How can a binder cover a patch of oily and aromatic side chains without stranding the charged and polar groups among them? That is the problem posed by this site on the UPF0225 protein YchJ from Nitrosophilus labii. The binder is a nanobody, numbered sequentially along its chain. All structures and binding changes here are computed from modelled interfaces, not measured.

Target: MAPDALTLMKSRYCAYATGKVHYIIKTTHPDNSDYTEDTKRWKEDIALFCKNTDFLKLTVLQFIDGKEEAYVTFSAILSSGELKEKSRFLKKDGKWLYVDGEFN

Starting nanobody: QVQLVESGGGLVQAGGSLRLSCAASGAPFSLMDMTWFRQAPGKEREFVAAVRSGDGSTTYLPSVKGRFTISRDNAKNTVYLQMSSLKPEDTAVYYCGGAVRLGLFQFRYKYYWGQGTQVTVSS

Co-folded model of the target and the binder:
Amino acid sequence: MAPDALTLMKSRYCAYATGKVHYIIKTTHPDNSDYTEDTKRWKEDIALFCKNTDFLKLTVLQFIDGKEEAYVTFSAILSSGELKEKSRFLKKDGKWLYVDGEFN
Amino acid sequence: QVQLVESGGGLVQAGGSLRLSCAASGAPFSLMDMTWFRQAPGKEREFVAAVRSGDGSTTYLPSVKGRFTISRDNAKNTVYLQMSSLKPEDTAVYYCGGAVRLGLFQFRYKYYWGQGTQVTVSS
Repeated sequence: MAPDALTLMKSRYCAYATGKVHYIIKTTHPDNSDYTEDTKRWKEDIALFCKNTDFLKLTVLQFIDGKEEAYVTFSAILSSGELKEKSRFLKKDGKWLYVDGEFN
Repeated sequence: QVQLVESGGGLVQAGGSLRLSCAASGAPFSLMDMTWFRQAPGKEREFVAAVRSGDGSTTYLPSVKGRFTISRDNAKNTVYLQMSSLKPEDTAVYYCGGAVRLGLFQFRYKYYWGQGTQVTVSS
């Protein structure tokens, strides 16, 4: 269980880099647009993404902490290129969960 | 803001060639799936060719396979459609489309379209 959203974001990045599909699903907030109770297709999408992507570098640019809502802005270098995203996290039942992101 | 801008259309005789370009800005192009569509007057929009992000795999409309080649240059944020052995039935407005996930770690998609470029193949 991550103590804050920044730690959660880093652990999820590592989970994608190492193909830990169950961890990704477990740490996703119900408000996420991918969230579904029947997780078969969702697991397949995550696994395919992990297989086809090399995660080369992560740089945290900003962390906006809060009691129930937090944001992490990061840049990432992937095998396919560089991107920047602002990710949003919410606390649910004492646990930080990933909600959604927006490319910058 | 994401923008897709097509160029390279024009008038060409049957049997000729054209190369269409679509320049993307404001998006993580390396993560975009890119598609060419076309629409002839009075007809529905028709898929022509696609190239995926990731593995770069390509798909073609059967009637253009072997005549058209889609390719991408991630360094230039550009997708191309090389059209050869053009026929009058290839006459249409050609549209560039892009699809990218809402965020790096989301699998739902956001879609973008260009304004189109006219291709006219005379007999």

## Design 1

Problem: After the binder's CDR3 replacements L102E and G103S, does predicted binding go down?

Solution: No, it goes up, and this becomes the running best. Both old residues only graze the target. Now E102 hydrogen-bonds to target S33 and S103 to target Y98, which plausibly outweighs binder V100 losing contact with target F103.

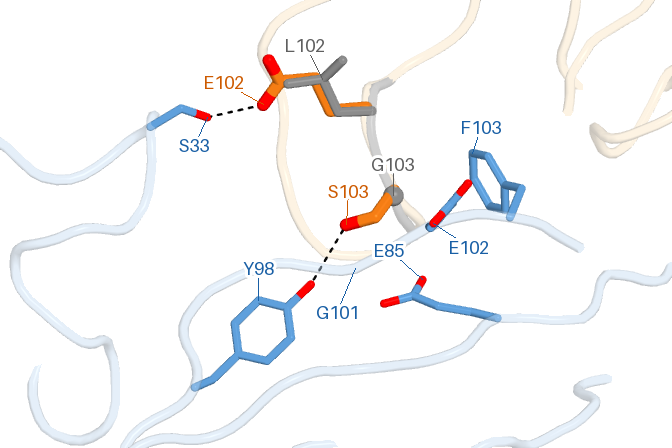
G103S and L102E near target S33, Y98 and G101, with old side chains gray, new ones orange and target residues blue. These views use one predicted model apiece and draw its polar contacts as dashes; the text counts only contacts that most of the models share.

## Design 2

Problem: Is the variant with E102N and Q106K in CDR3 predicted to be the better binder?

Solution: No, it is predicted to be far worse. In the running best, E102 and Q106 both hydrogen-bond to target S33. The variant has no reliable pose, so disruption of those bonds is only an inference.

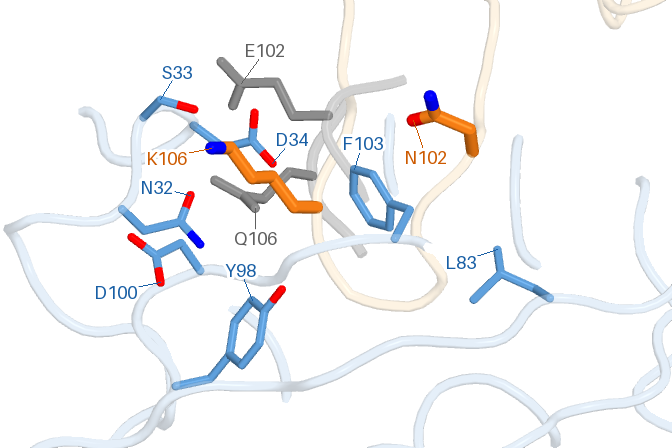
Q106K and E102N near target S33, D34 and D100.

## Design 3

Problem: Would E102S with R108P bind better or worse than the running best?

Solution: Far worse, by prediction, with no dependable pose. Serine may be too short to reach target S33. Proline lacks the backbone NH that R108 may use in its hydrogen bond to target D34.

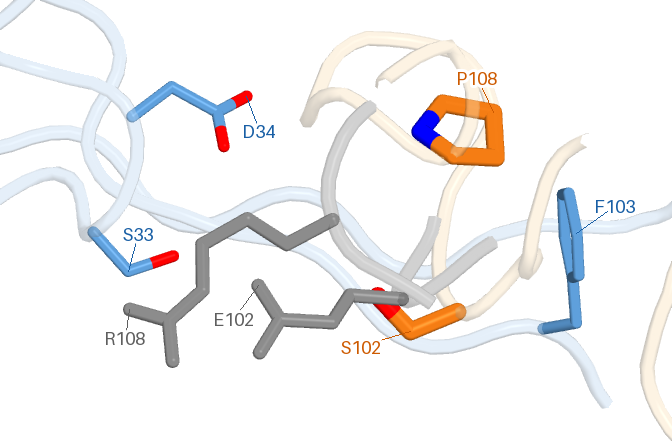
E102S and R108P near target S33, D34 and F103.

## Design 4

Problem: With L31K in CDR1 and E102I in CDR3, does predicted binding fall?

Solution: No, it rises, and both replacements carry forward. K31 rests against target S80 and G81, where leucine made little contact. I102 trades the hydrogen bond to target S33 for packing against target F103.

The pose also shifts. Binder S103 switches its hydrogen bond from target Y98 to E85, binder L104 reaches target Y13, and binder P28 loses its packing. The gain may come from this whole rearrangement.

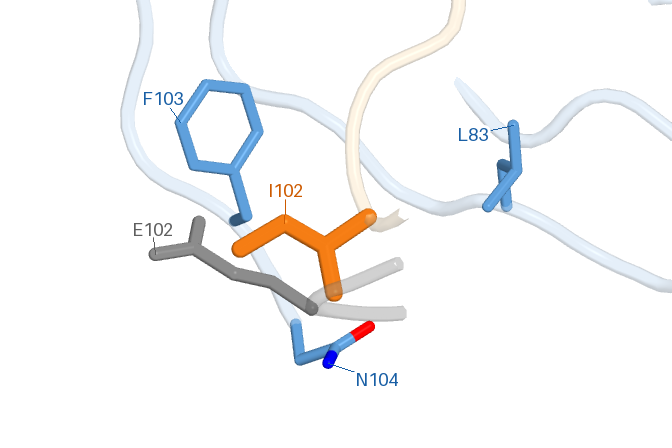
E102I near target L83, F103 and N104, with the old binder laid onto the new pose.

## Design 5

Problem: Is the CDR3 pair F105I and Q106T predicted to improve the binder?

Solution: No, it is predicted to be much worse, and no convincing pose emerges. F105 sits among target M9, R12, Y13, Y16, F74 and Y98, while Q106 hydrogen-bonds to target N32. Smaller, branched side chains may neither fill that pocket nor reach that partner.

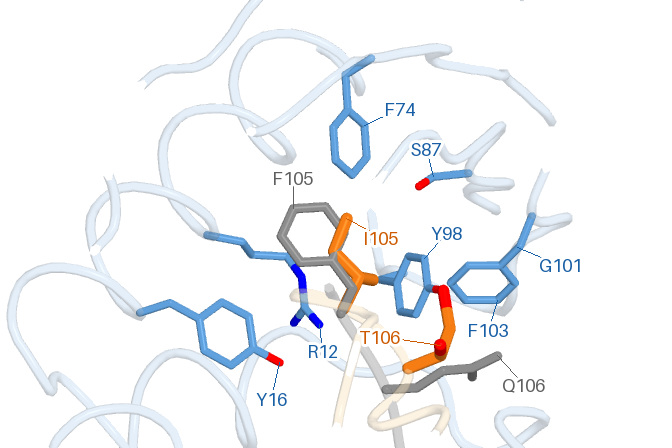
F105I and Q106T near target R12, Y16, F74 and Y98.

## Design 6

Problem: Would I102P with L104P bind more or less strongly than the running best?

Solution: Far less strongly, the model predicts, with no settled pose. L104 nestles among target Y13, F49, F55, F74 and L78, and its backbone hydrogen-bonds to target E85. The prolines could distort the loop and undo both interactions.

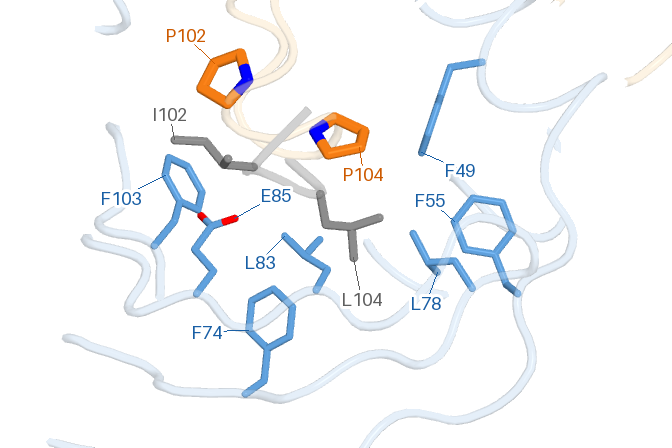
L104P and I102P near target F49, F55, F74 and E85.

## Design 7

Problem: After I102Y, F105Y and F107I in CDR3, does predicted binding decline?

Solution: Yes, sharply, and the pose is uncertain. Y105 would bring a hydroxyl into a largely hydrophobic pocket. However, the binder's contacts with target F103 (from 102) and D34, D45 and I46 (from 107) are also at stake, so the cause is unresolved.

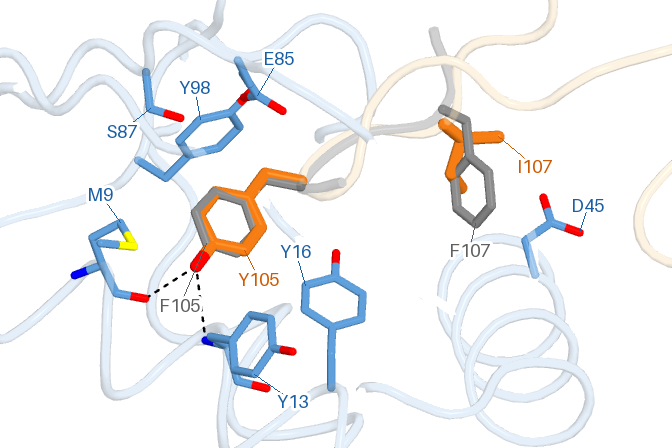
F105Y and F107I near target Y13, Y16, D45 and Y98.

## Design 8

Problem: Is the variant with I102R and F105M expected to be the stronger binder?

Solution: No, it is expected to be far weaker. R102 still lies against target F103, and M105 keeps phenylalanine's neighbours while adding target E85. These contacts do not explain the drop, though a flexible chain may fill the pocket less well than a flat ring.

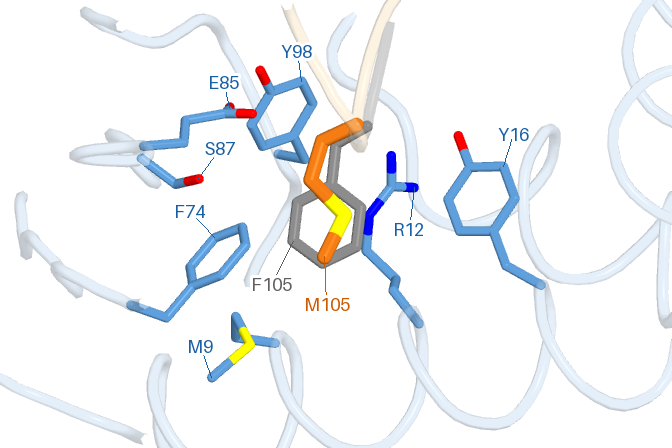
F105M near target M9, R12, Y16, F74 and E85.

## Design 9

Problem: Would K31L, L104F and Q106L together bind better or worse than the running best?

Solution: Worse, as modelled. L31 loses target G81, and L106 cannot make glutamine's hydrogen bond to target N32. F104 gains target Y16, A76 and L83 but leaves F49. Binder F105 also loses its contact with target Y13 and its backbone bond to target R12, suggesting that the larger neighbour displaces it.

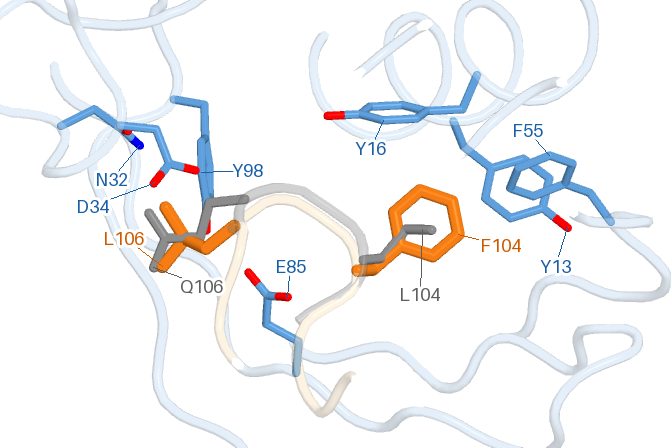
L104F and Q106L near target Y13, Y16, N32 and F55.

## Design 10

Problem: With K31H in CDR1 and R101F in CDR3, does predicted binding weaken?

Solution: Yes, it weakens. H31 keeps target S80 but loses G81, and F101 leans on target F49 as arginine did. Binder Q106 even gains a hydrogen bond to target Y98, so the contacts give no clear reason.

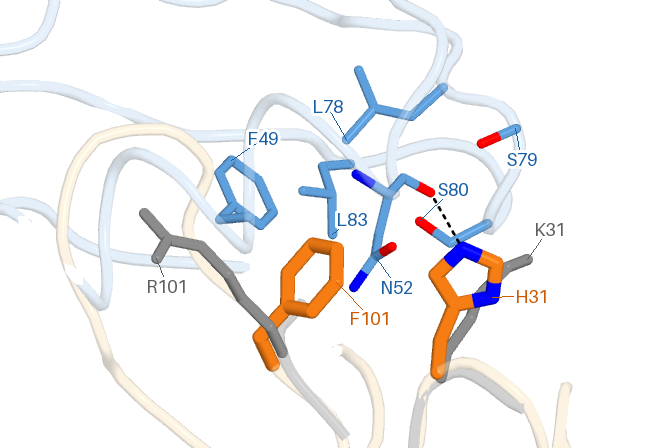
K31H and R101F near target F49 and S80, with the old binder laid onto the new pose.

## Design 11

Problem: Is D55N in CDR2, with V100I and F107L in CDR3, predicted to make a better binder?

Solution: Yes, it is predicted to be better and becomes the running best. Unlike the aspartate, N55 settles against target N52, which binder R52 now touches and binder S57 hydrogen-bonds to. Removing a negative charge may let CDR2 approach.

Position 100 has no steady contact before or after. L107 gives up target I46 but keeps the backbone bond to target D34.

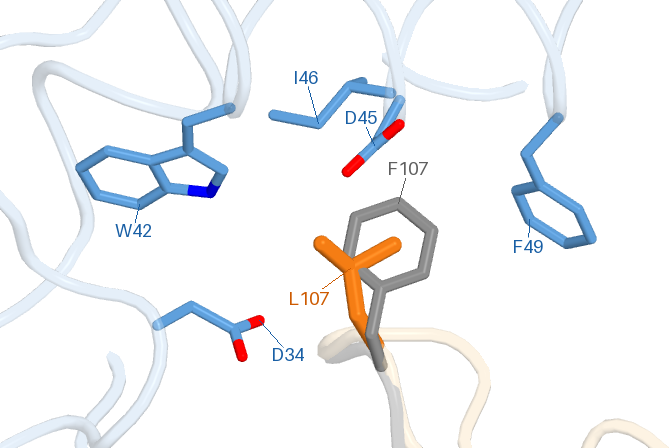
F107L near target D34, D45 and I46.

## Design 12

Problem: Would S57V in CDR2 with L104R in CDR3 bind better or worse than the running best?

Solution: Much worse, in the prediction, with no trustworthy pose. Valine lacks the hydroxyl that bonds to target N52, and arginine brings a charge to leucine's hydrophobic pocket. Either could be responsible.

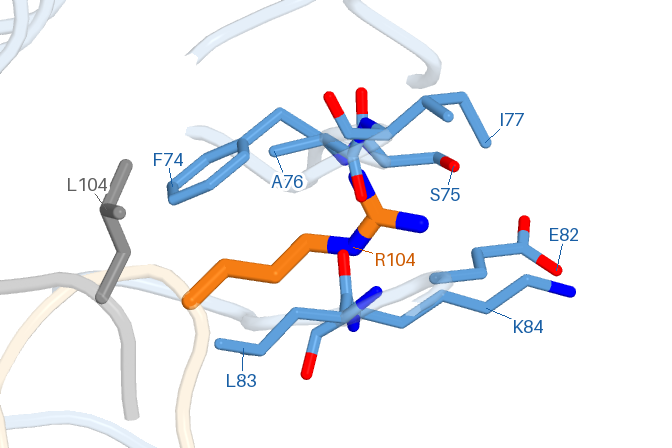
L104R near target F74, A76 and L83, with the variant laid onto the earlier design's pose.

## Design 13

Problem: After R52S in CDR2 and I102E in CDR3, does predicted binding drop?

Solution: No, it improves, and both replacements are kept. Binder S52 still touches target N52, and E102 still lies against target F103. Binder N55 gains a backbone-to-backbone hydrogen bond with target N52, while binder F105 loses its backbone bond to target E85. The smaller serine perhaps lets CDR2 sit closer.

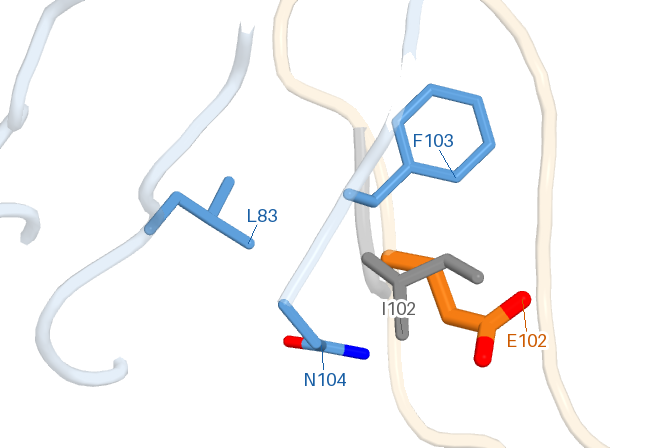
I102E near target L83, F103 and N104.

## Design 14

Problem: Is the combination of S52I, E102R and F105I predicted to be the better binder?

Solution: No, it is predicted to be far poorer and has no reliable pose. I52 adds bulk beside target N52, R102 reverses a charge beside target F103, and I105 removes the ring from the pocket at target Y16. Their effects cannot be separated.

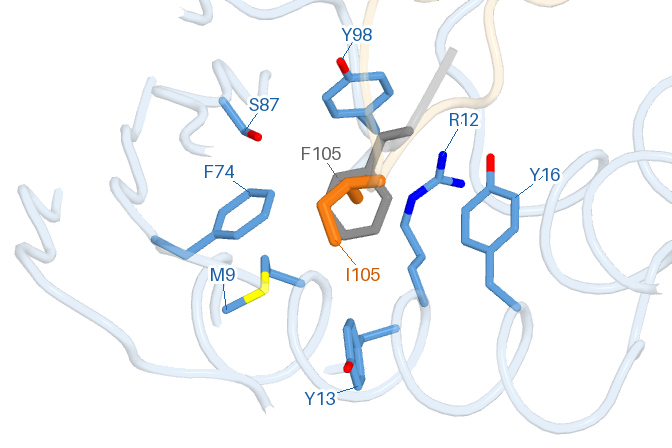
F105I near target M9, Y13, Y16, F74 and Y98.

## Design 15

Problem: Would N55D with F105L bind more or less strongly than the running best?

Solution: Far less strongly, by prediction, and the pose is unresolved. Aspartate's side chain cannot donate a hydrogen bond to the backbone of target K51 as asparagine's can. Leucine is hydrophobic but may underfill phenylalanine's pocket.

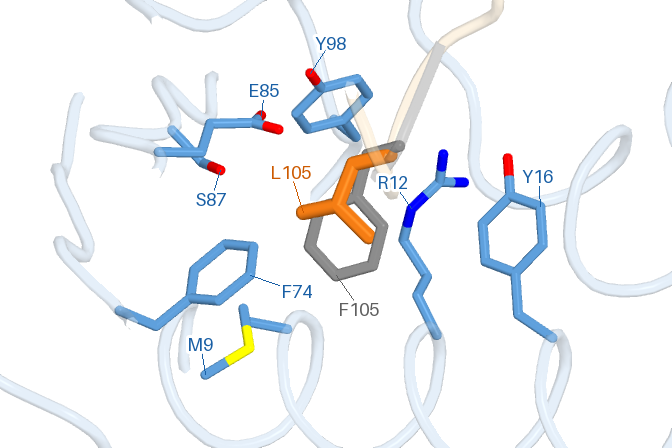
F105L near target R12, Y16, F74 and Y98.

## Design 16

Problem: With N55D and R101P, does predicted binding go down?

Solution: Yes, steeply. P101 keeps the contact with target F49, but D55 loses the hydrogen bonds to target K51 and N52, and binder S52 lets go of target N52. This points to CDR2, where aspartate may be repelled by target D54, though the proline could contribute.

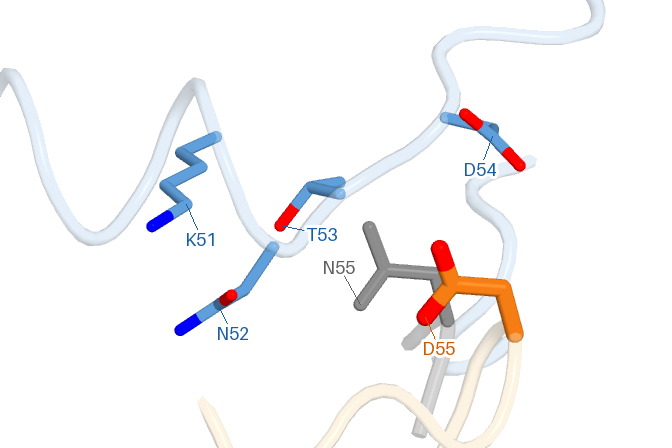
N55D near target K51, N52 and D54.

## Design 17

Problem: Is G54P and N55R in CDR2, with L107F in CDR3, predicted to give a better binder?

Solution: No, it is predicted to be worse. P54 firms up glycine's faint contact with target S79 and S80, R55 forms a salt bridge with target D54, and F107 regains target I46. However, the bond to target K51 disappears, and binder S52 and S57 both release target N52. Those losses seem to outweigh the gains.

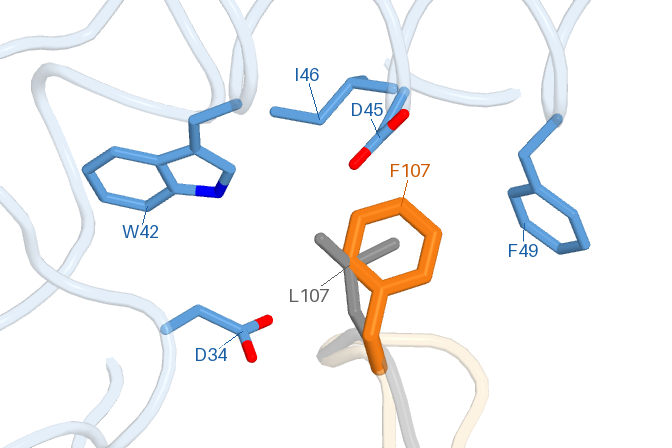
L107F near target D34, D45 and I46.

## What this target wants

The overall best is design 13, which carries L31K, R52S, D55N, V100I, L102E, G103S and F107L. It is predicted to bind far better than the start, with moderate confidence in its interface.

Final nanobody: QVQLVESGGGLVQAGGSLRLSCAASGAPFSKMDMTWFRQAPGKEREFVAAVSSGNGSTTYLPSVKGRFTISRDNAKNTVYLQMSSLKPEDTAVYYCGGAIRESLFQLRYKYYWGQGTQVTVSS

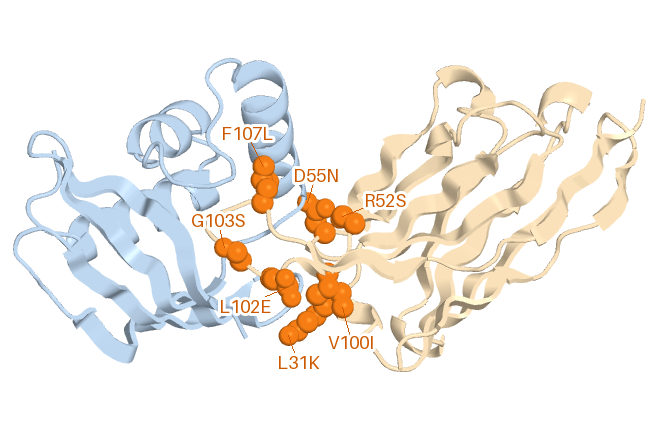
The final complex, with the target pale blue, the binder pale orange and side chains that differ from the start as orange spheres.

The predictions favor a hydrophobic centre in CDR3: leucine at 104 among target F49, F55, F74 and L78, and phenylalanine at 105 among target Y13, Y16 and Y98. Every design that changes either fares worse, although none changes them alone.

Around that centre, they favor polar binder residues: S103 for target E85, Q106 for target N32, and K31 for the backbone of target E82. In CDR2, small neutral S52, N55 and S57 suit the target's K51 and N52. Position 102 accepts glutamate or isoleucine against target F103, and 107 keeps its backbone bond to target D34 with leucine or phenylalanine.

The predictions argue against prolines in CDR3, a charge at 104, aspartate at 55, and extra packing that costs existing hydrogen bonds.